A threonine on a surface loop, able to form hydrogen bonds through both backbone and side chain, marks this site on the putative exosporium glycoprotein of Clostridioides difficile. The binder is an 82-residue helical miniprotein. All structures and outcomes here are model predictions, not experimental results.

Target sequence: MLATNNAQFTVSSSSLVNNTLVTFNSSFINGTNITFPTSSTINLAVGGIYNVSFGIRATLSLAGFMSITTNFNGVAQNNFIAKAVNTLTSSDVSVSLSFLVDARAAAVTLSFTFGSGTTGTSAAGYVSVYRIQ

Starting binder: SAEAEAAFIANIEQMQEDWADFMEELVQMYRAIKSGELPPSDEAKAHLAGMNEEEFEEFLEKAQAAHAIYVQGLIEKFLASQ

Predicted complex (target, then binder):
């Protein structure tokens, strides 16, 4: 069977706490190069380049912000941070990220840190990953 | 444990730094909107655009007070768990 390397995940928790990892359920995983070792981590096998798309929305109960920081192998990637601001007493905010991961020399384990100055509820979102080479 | 306390303190310090950045961002956005440099392109910016300076100062004070209460709540929950 020719390896088709793609996967899709959805956010599994509707309540998010500041400075915690976003958790997921898998929708599907095709091939062996994208794996899901823990509820908060997605592993990209060495030898490839991967496209990653992330989107999330949440309700913020106070004026504040929601941020998502992408981590490669547990190390925050300051170029892959998305942030949304709320100035109302309750409002929906959303962010998205799309980027390439160069795992040709070493595997990359992805995770995403949620940040907020207030409580985020009704969280929903996705991660889509595919290997381009 | 000492590890849990150190992690909690670091987390609070990071959150307060991020909040300070957010407050500065609000000031910069408000000024840019009022000068005509930044169009109010979303709901949060439109809300800021509708405030005069006195209303904006009161908004910042209320947001800071609410954040301080939120942080205090986190600290109290951590202390109760020790």

Each design is made from the incumbent, the best binder so far, and compared with it. Edited residues always belong to the binder.

The first design combines Asp18Val and His47Gln. Asp18 rests against target Phe65, while His47 hydrogen-bonds to target Thr87 and touches Leu88. As a result of these edits, predicted affinity is lost. No reliable binding mode emerges. Glutamine may not reproduce the ring's geometry at the loop, although either edit could be responsible.

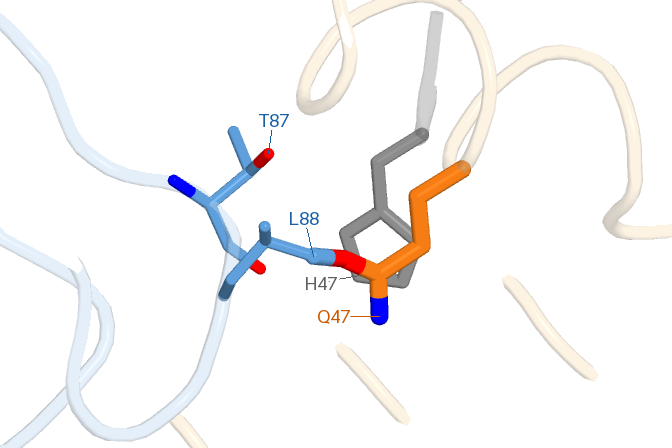
His47Gln beside target Thr87 and Leu88, with the old side chain gray, the new one orange and target residues blue. The close-ups each come from a single predicted structure, whose polar contacts are dashed; some don't hold up in repeat predictions, and the text doesn't count them.

The second design carries Asn11Ser, Met15Asn and Tyr70Phe. On the target, Asn11 hydrogen-bonds to Asn19, Met15 touches Asn18, and Tyr70 lies over Gly117 and Thr118. Predicted affinity is improved, and this becomes the incumbent. Ser11 keeps its contact without the hydrogen bond, Asn15 hydrogen-bonds to target Asn18 and the Ser116 backbone, and Phe70 also reaches Ser116. An amide plausibly suits this polar edge better than methionine, but no edit is isolated.

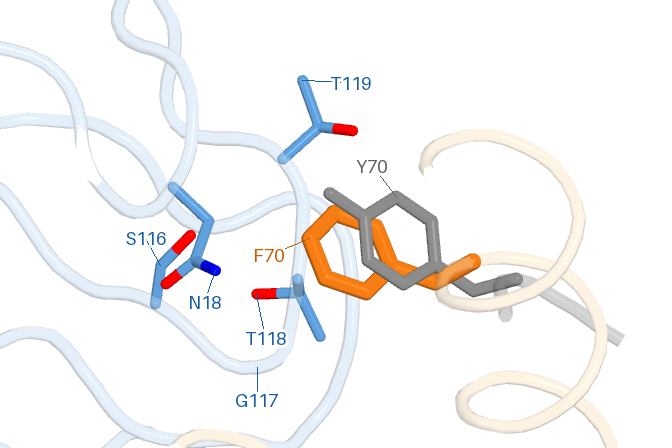
Tyr70Phe with target Asn18 and Ser116 through Thr119.

Next come Phe22Gln and Glu43Arg. Phe22 covers target Ala63, Gly64 and Val85, and Glu43 touches target Leu88. The pair greatly weakens modelled binding, and the complex becomes uncertain. A polar amide probably covers this nonpolar patch poorly, though the charge reversal may contribute.

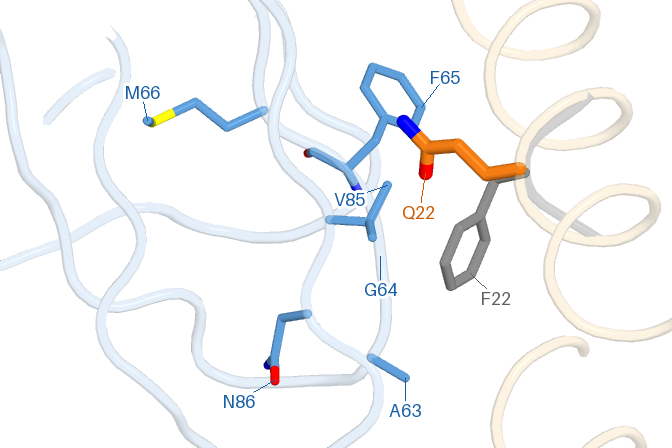
Phe22Gln, superposed on the incumbent's pose, with target Ala63 through Met66, Val85 and Asn86.

The fourth design makes Phe22Ile, Ala44Phe and Phe59His. Phe22 and Phe59 both meet target Ala63, and the Ala44 backbone hydrogen-bonds to target Thr87. This binder is predicted to be far looser than the incumbent. Its placement is unresolved, but it may lose nonpolar coverage while crowding the threonine loop.

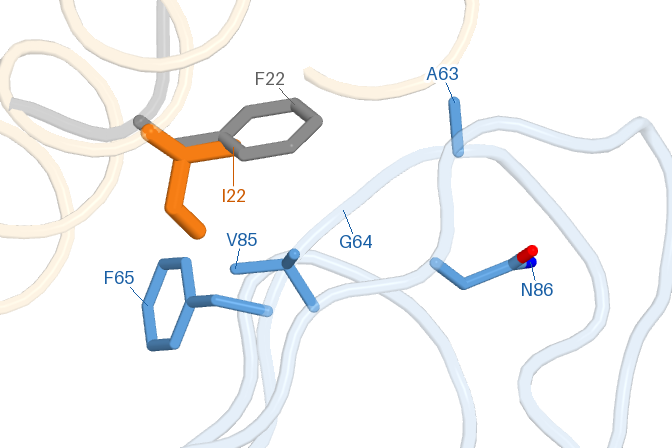
Phe22Ile, superposed on the incumbent's pose, with target Ala63 through Phe65, Val85 and Asn86.

Phe70Glu and Leu74Tyr alter helix 3, where Phe70 spans target Ser116 to Thr118 and Leu74 touches target Asn18. With these edits, predicted affinity falls. The model cannot dock the variant with confidence. Burying a carboxylate against an uncharged loop could be costly, as could the larger tyrosine.

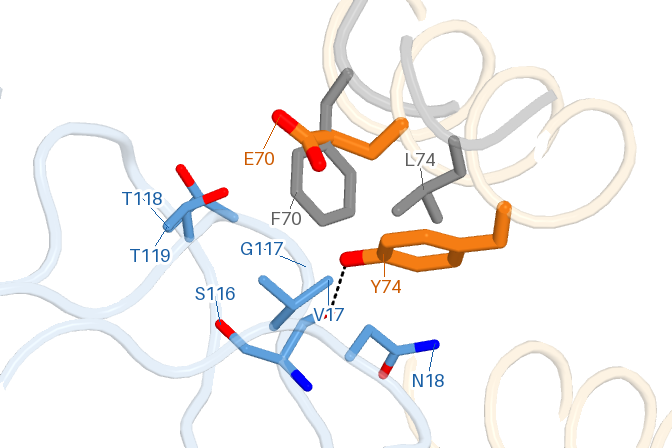
Phe70Glu and Leu74Tyr with target Val17, Asn18 and Ser116 through Thr119.

The sixth design pairs Phe22Ile, on the target's Ala63, Gly64 and Val85 patch, with Glu43Arg, beside target Leu88. Computed affinity is compromised, again without a dependable structure. The loss is smaller than with glutamine in the same pairing, suggesting that nonpolar character helps at position 22.

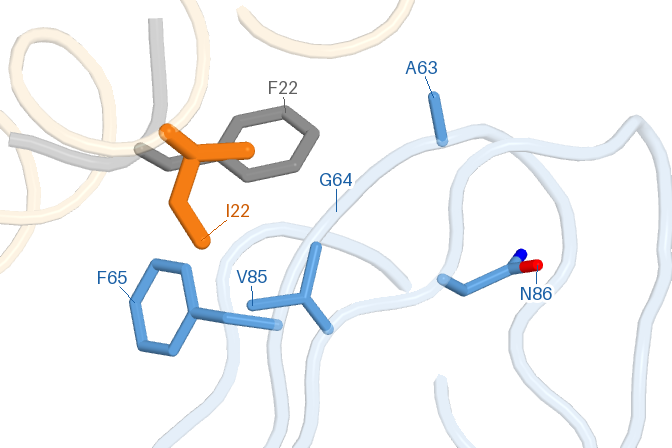
Phe22Ile with target Ala63 through Phe65, Val85 and Asn86.

Glu43Gln, His47Phe and His67Phe follow. Glu43 and His47 touch target Leu88, His47 also hydrogen-bonds to the Thr87 backbone, and His67 meets target Gly117. Together the edits sharply weaken predicted binding. No trustworthy contacts are available, but phenylalanine cannot supply the hydrogen bond of His47, which is one possible cause.

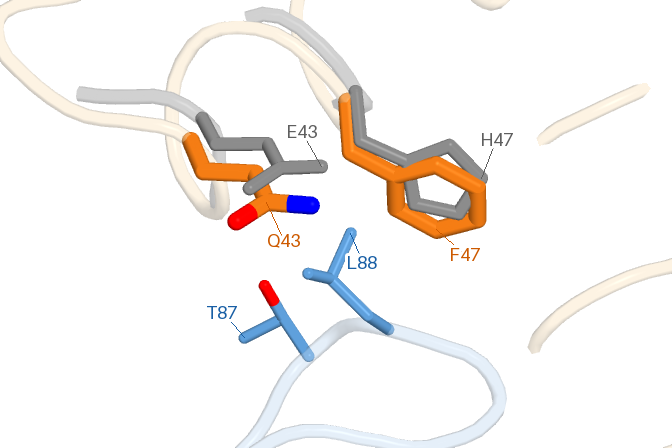
His47Phe and Glu43Gln, superposed on the incumbent's pose, with target Thr87 and Leu88.

The eighth design has Phe22Leu, Glu25Arg and His47Asn. Phe22 covers the target's nonpolar patch, Glu25 grazes target Val85, and His47 holds the Thr87 loop. The binder is expected to be much looser than the incumbent, and its orientation is uncertain. Leucine and asparagine may fall short of the rings they replace, and arginine may be repelled by target Lys83.

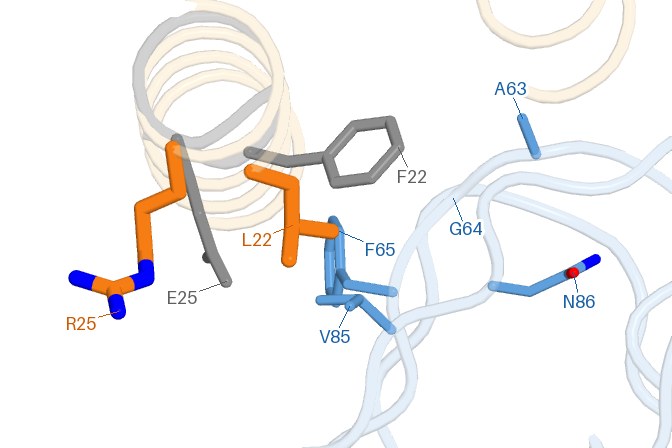
Phe22Leu and Glu25Arg, superposed on the incumbent's pose, with target Ala63 through Phe65, Val85 and Asn86.

Val27Lys and Gly50Ala change residues with no persistent target contact. As a result, predicted affinity is gained, and both edits are carried forward. Neither new residue engages the target, yet at target Thr87 binder Ala44 regains contact and His47 regains a hydrogen bond, while Leu26 withdraws. Lysine and alanine favor helices more than valine and glycine do, so a steadier scaffold is a plausible explanation.

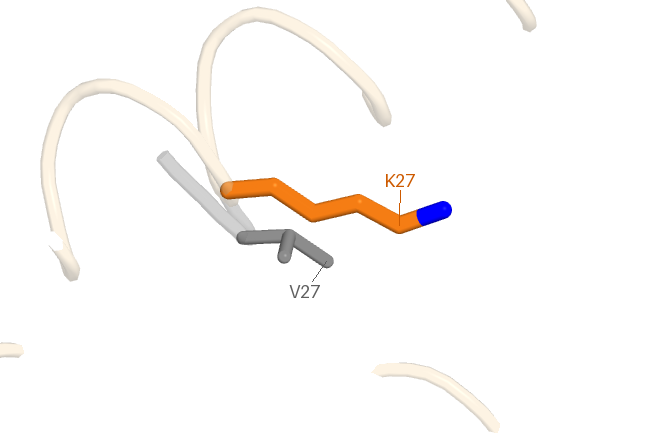
Val27Lys, with no target residue near enough to be drawn.

The tenth design is Ala44Asn alone, at a residue that touches target Thr87 and bonds to it through its own backbone. Predicted affinity is essentially unaltered, and the incumbent stays. Asn44 adds hydrogen bonds to the threonine's backbone and side chain, but binder His47 loses its bond to that side chain. The gain and loss may cancel.

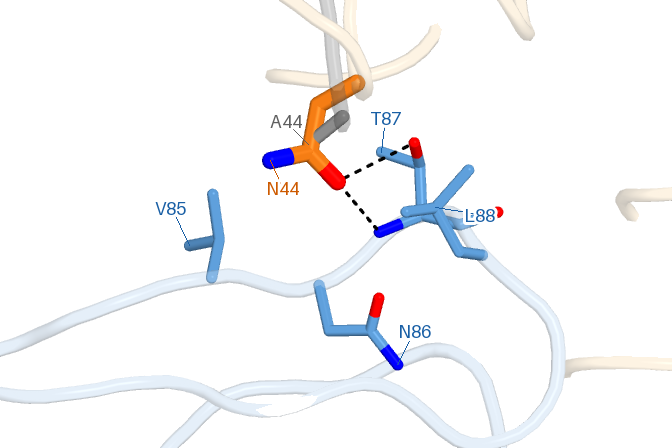
Ala44Asn with target Val85 through Leu88.

Ala44Leu comes with Ala66Lys. Ala44 sits against target Thr87, and Ala66 skims target Leu62. These edits weaken modelled binding severely. Lys66 makes fuller contact with Leu62, but Leu44 only brushes target Val85 to Thr87, and the backbone hydrogen bond is gone. A bulky nonpolar side chain may hold the helix away from the loop.

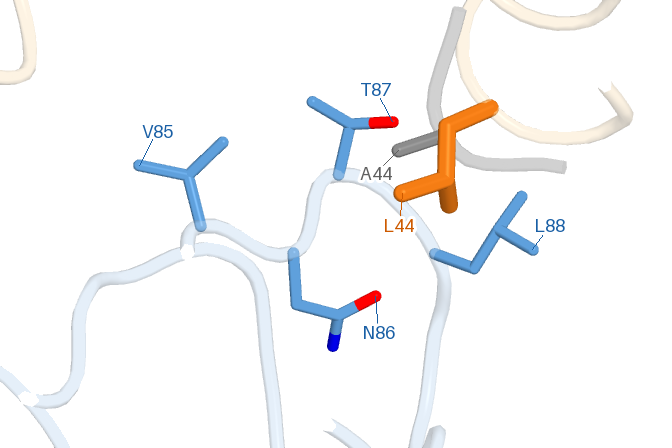
Ala44Leu with target Val85 through Leu88.

The twelfth design is His67Tyr, at a ring that lies against target Gly117. The binder is predicted to be tighter and becomes the incumbent. Tyr67 has the same partner, so the contacts alone do not explain the gain. The larger ring may better cover the backbone that glycine leaves exposed.

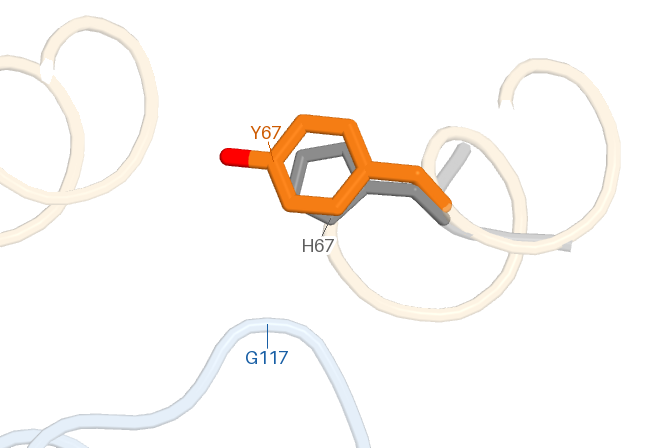
His67Tyr with target Gly117.

Glu5Leu, away from the interface, is next combined with Ala44Asn, at target Thr87. Predicted affinity rises, and both edits are kept. Asn44 forms its added hydrogen bonds and reaches target Asn86, and this time binder His47 retains its bonds. Leu5 makes no lasting target contact. Since Ala44Asn was neutral earlier, the gain may depend on Leu5 or on the background now containing Tyr67.

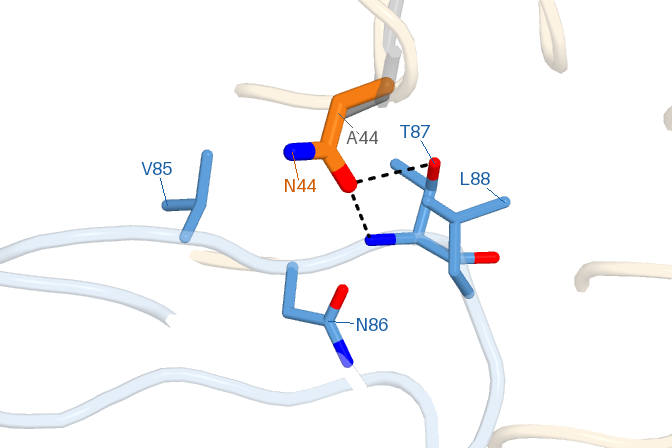
Ala44Asn with target Val85 through Leu88.

The fourteenth design makes Glu17Ala, Ala63Val and Leu74Glu. Of the original residues, only Leu74 steadily touches the target, at Asn18. Computed affinity is heavily compromised. Glu74 nearly leaves Asn18, and binder Val63 meets target Ala63. Despite some new contacts elsewhere, binder Asn44 loses target Asn86 and His47 loses a hydrogen bond to Thr87. The glutamate may unsettle the fit, though its effect is not isolated.

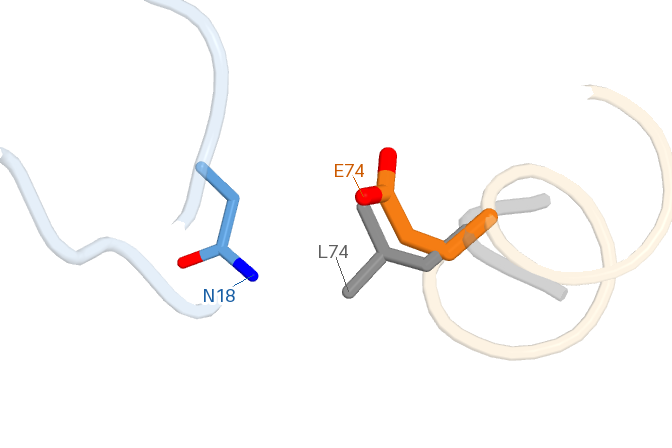
Leu74Glu with target Asn18.

Trp19Asn, Ala63Val and Ala66Asn follow. Trp19 covers target Gly64, Phe65 and Gly117, binder Ala63 has no steady partner, and Ala66 skims target Leu62. The edits leave predicted binding about as it is, and the incumbent stands. Asn19 only grazes target Phe65, Val63 brushes target Ala63, and Asn66 settles against Leu62. Either the tryptophan matters less than its size suggests, or the other edits compensate.

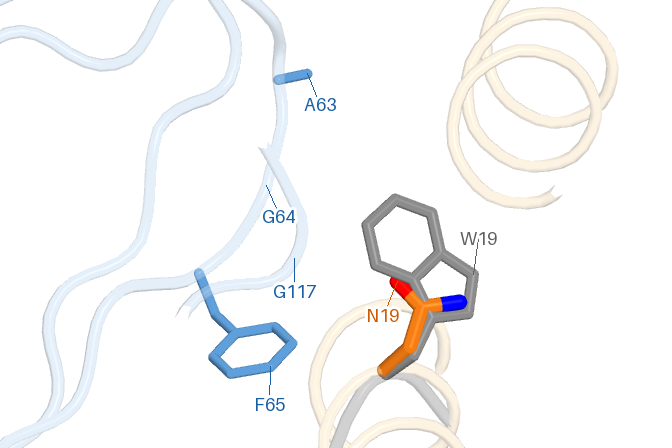
Trp19Asn with target Ala63 through Phe65 and Gly117.

The sixteenth design carries Asp18Tyr, Asp21Gln and Met29Ile. Asp18 touches target Phe65 and forms a salt bridge with Lys83, while Asp21 and Met29 lightly touch target Lys83 and Val85, respectively. The binder is predicted to be far looser than the incumbent. Tyr18 keeps the Phe65 contact and Gln21 hydrogen-bonds to Lys83, but the salt bridge disappears, Ile29 disengages, and binder Phe22 loses Phe65. Removing negative charge beside the lysine is a likely contributor.

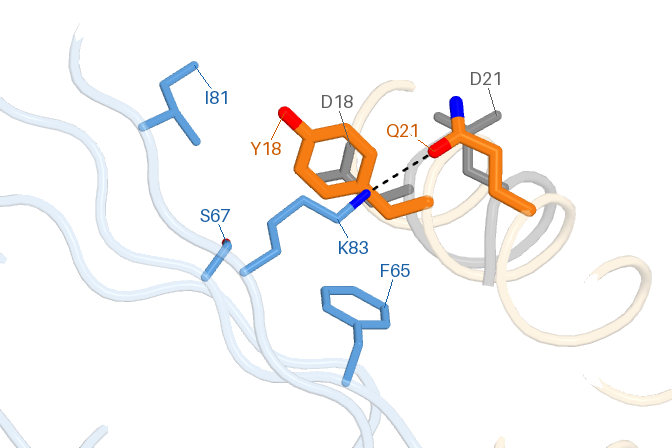
Asp18Tyr and Asp21Gln with target Phe65, Ser67, Ile81 and Lys83.

The best binder overall is the thirteenth design, which carries Glu5Leu, Asn11Ser, Met15Asn, Val27Lys, Ala44Asn, Gly50Ala, His67Tyr and Tyr70Phe. Its predicted binding is far better than that of the starting binder, and its interface is modelled with confidence.

Final binder: SAEALAAFIASIEQNQEDWADFMEELKQMYRAIKSGELPPSDENKAHLAAMNEEEFEEFLEKAQAAYAIFVQGLIEKFLASQ

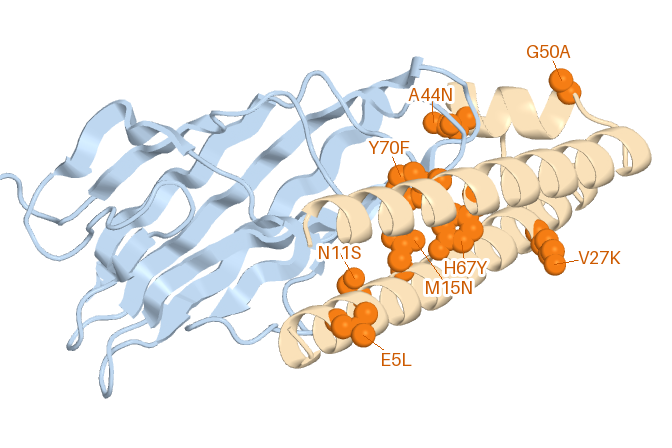
The whole final complex, with the target pale blue, the binder pale orange and side chains that differ from the start as orange spheres.

The predictions favor hydrogen-bonding partners at target Thr87, supplied by binder His47 and the backbone of position 44, where alanine or asparagine fits. They favor Phe22 over the target's Ala63, Gly64, Phe65 and Val85 patch, with Phe59 alongside, and an acidic Asp18 facing target Lys83. At the target's Ser116 to Thr118 stretch they favor the aromatic Tyr67 and Phe70, with Asn15 and Leu74 meeting target Asn18. Helix-forming residues away from the interface may also help, while Trp19 appears replaceable in at least one combination.

The predictions disfavor designs that replace Phe22, His47 or Asp18, put bulky nonpolar residues at position 44, or put glutamate at 70 or 74. These cautions all come from combined edits, so they are less certain for any single position.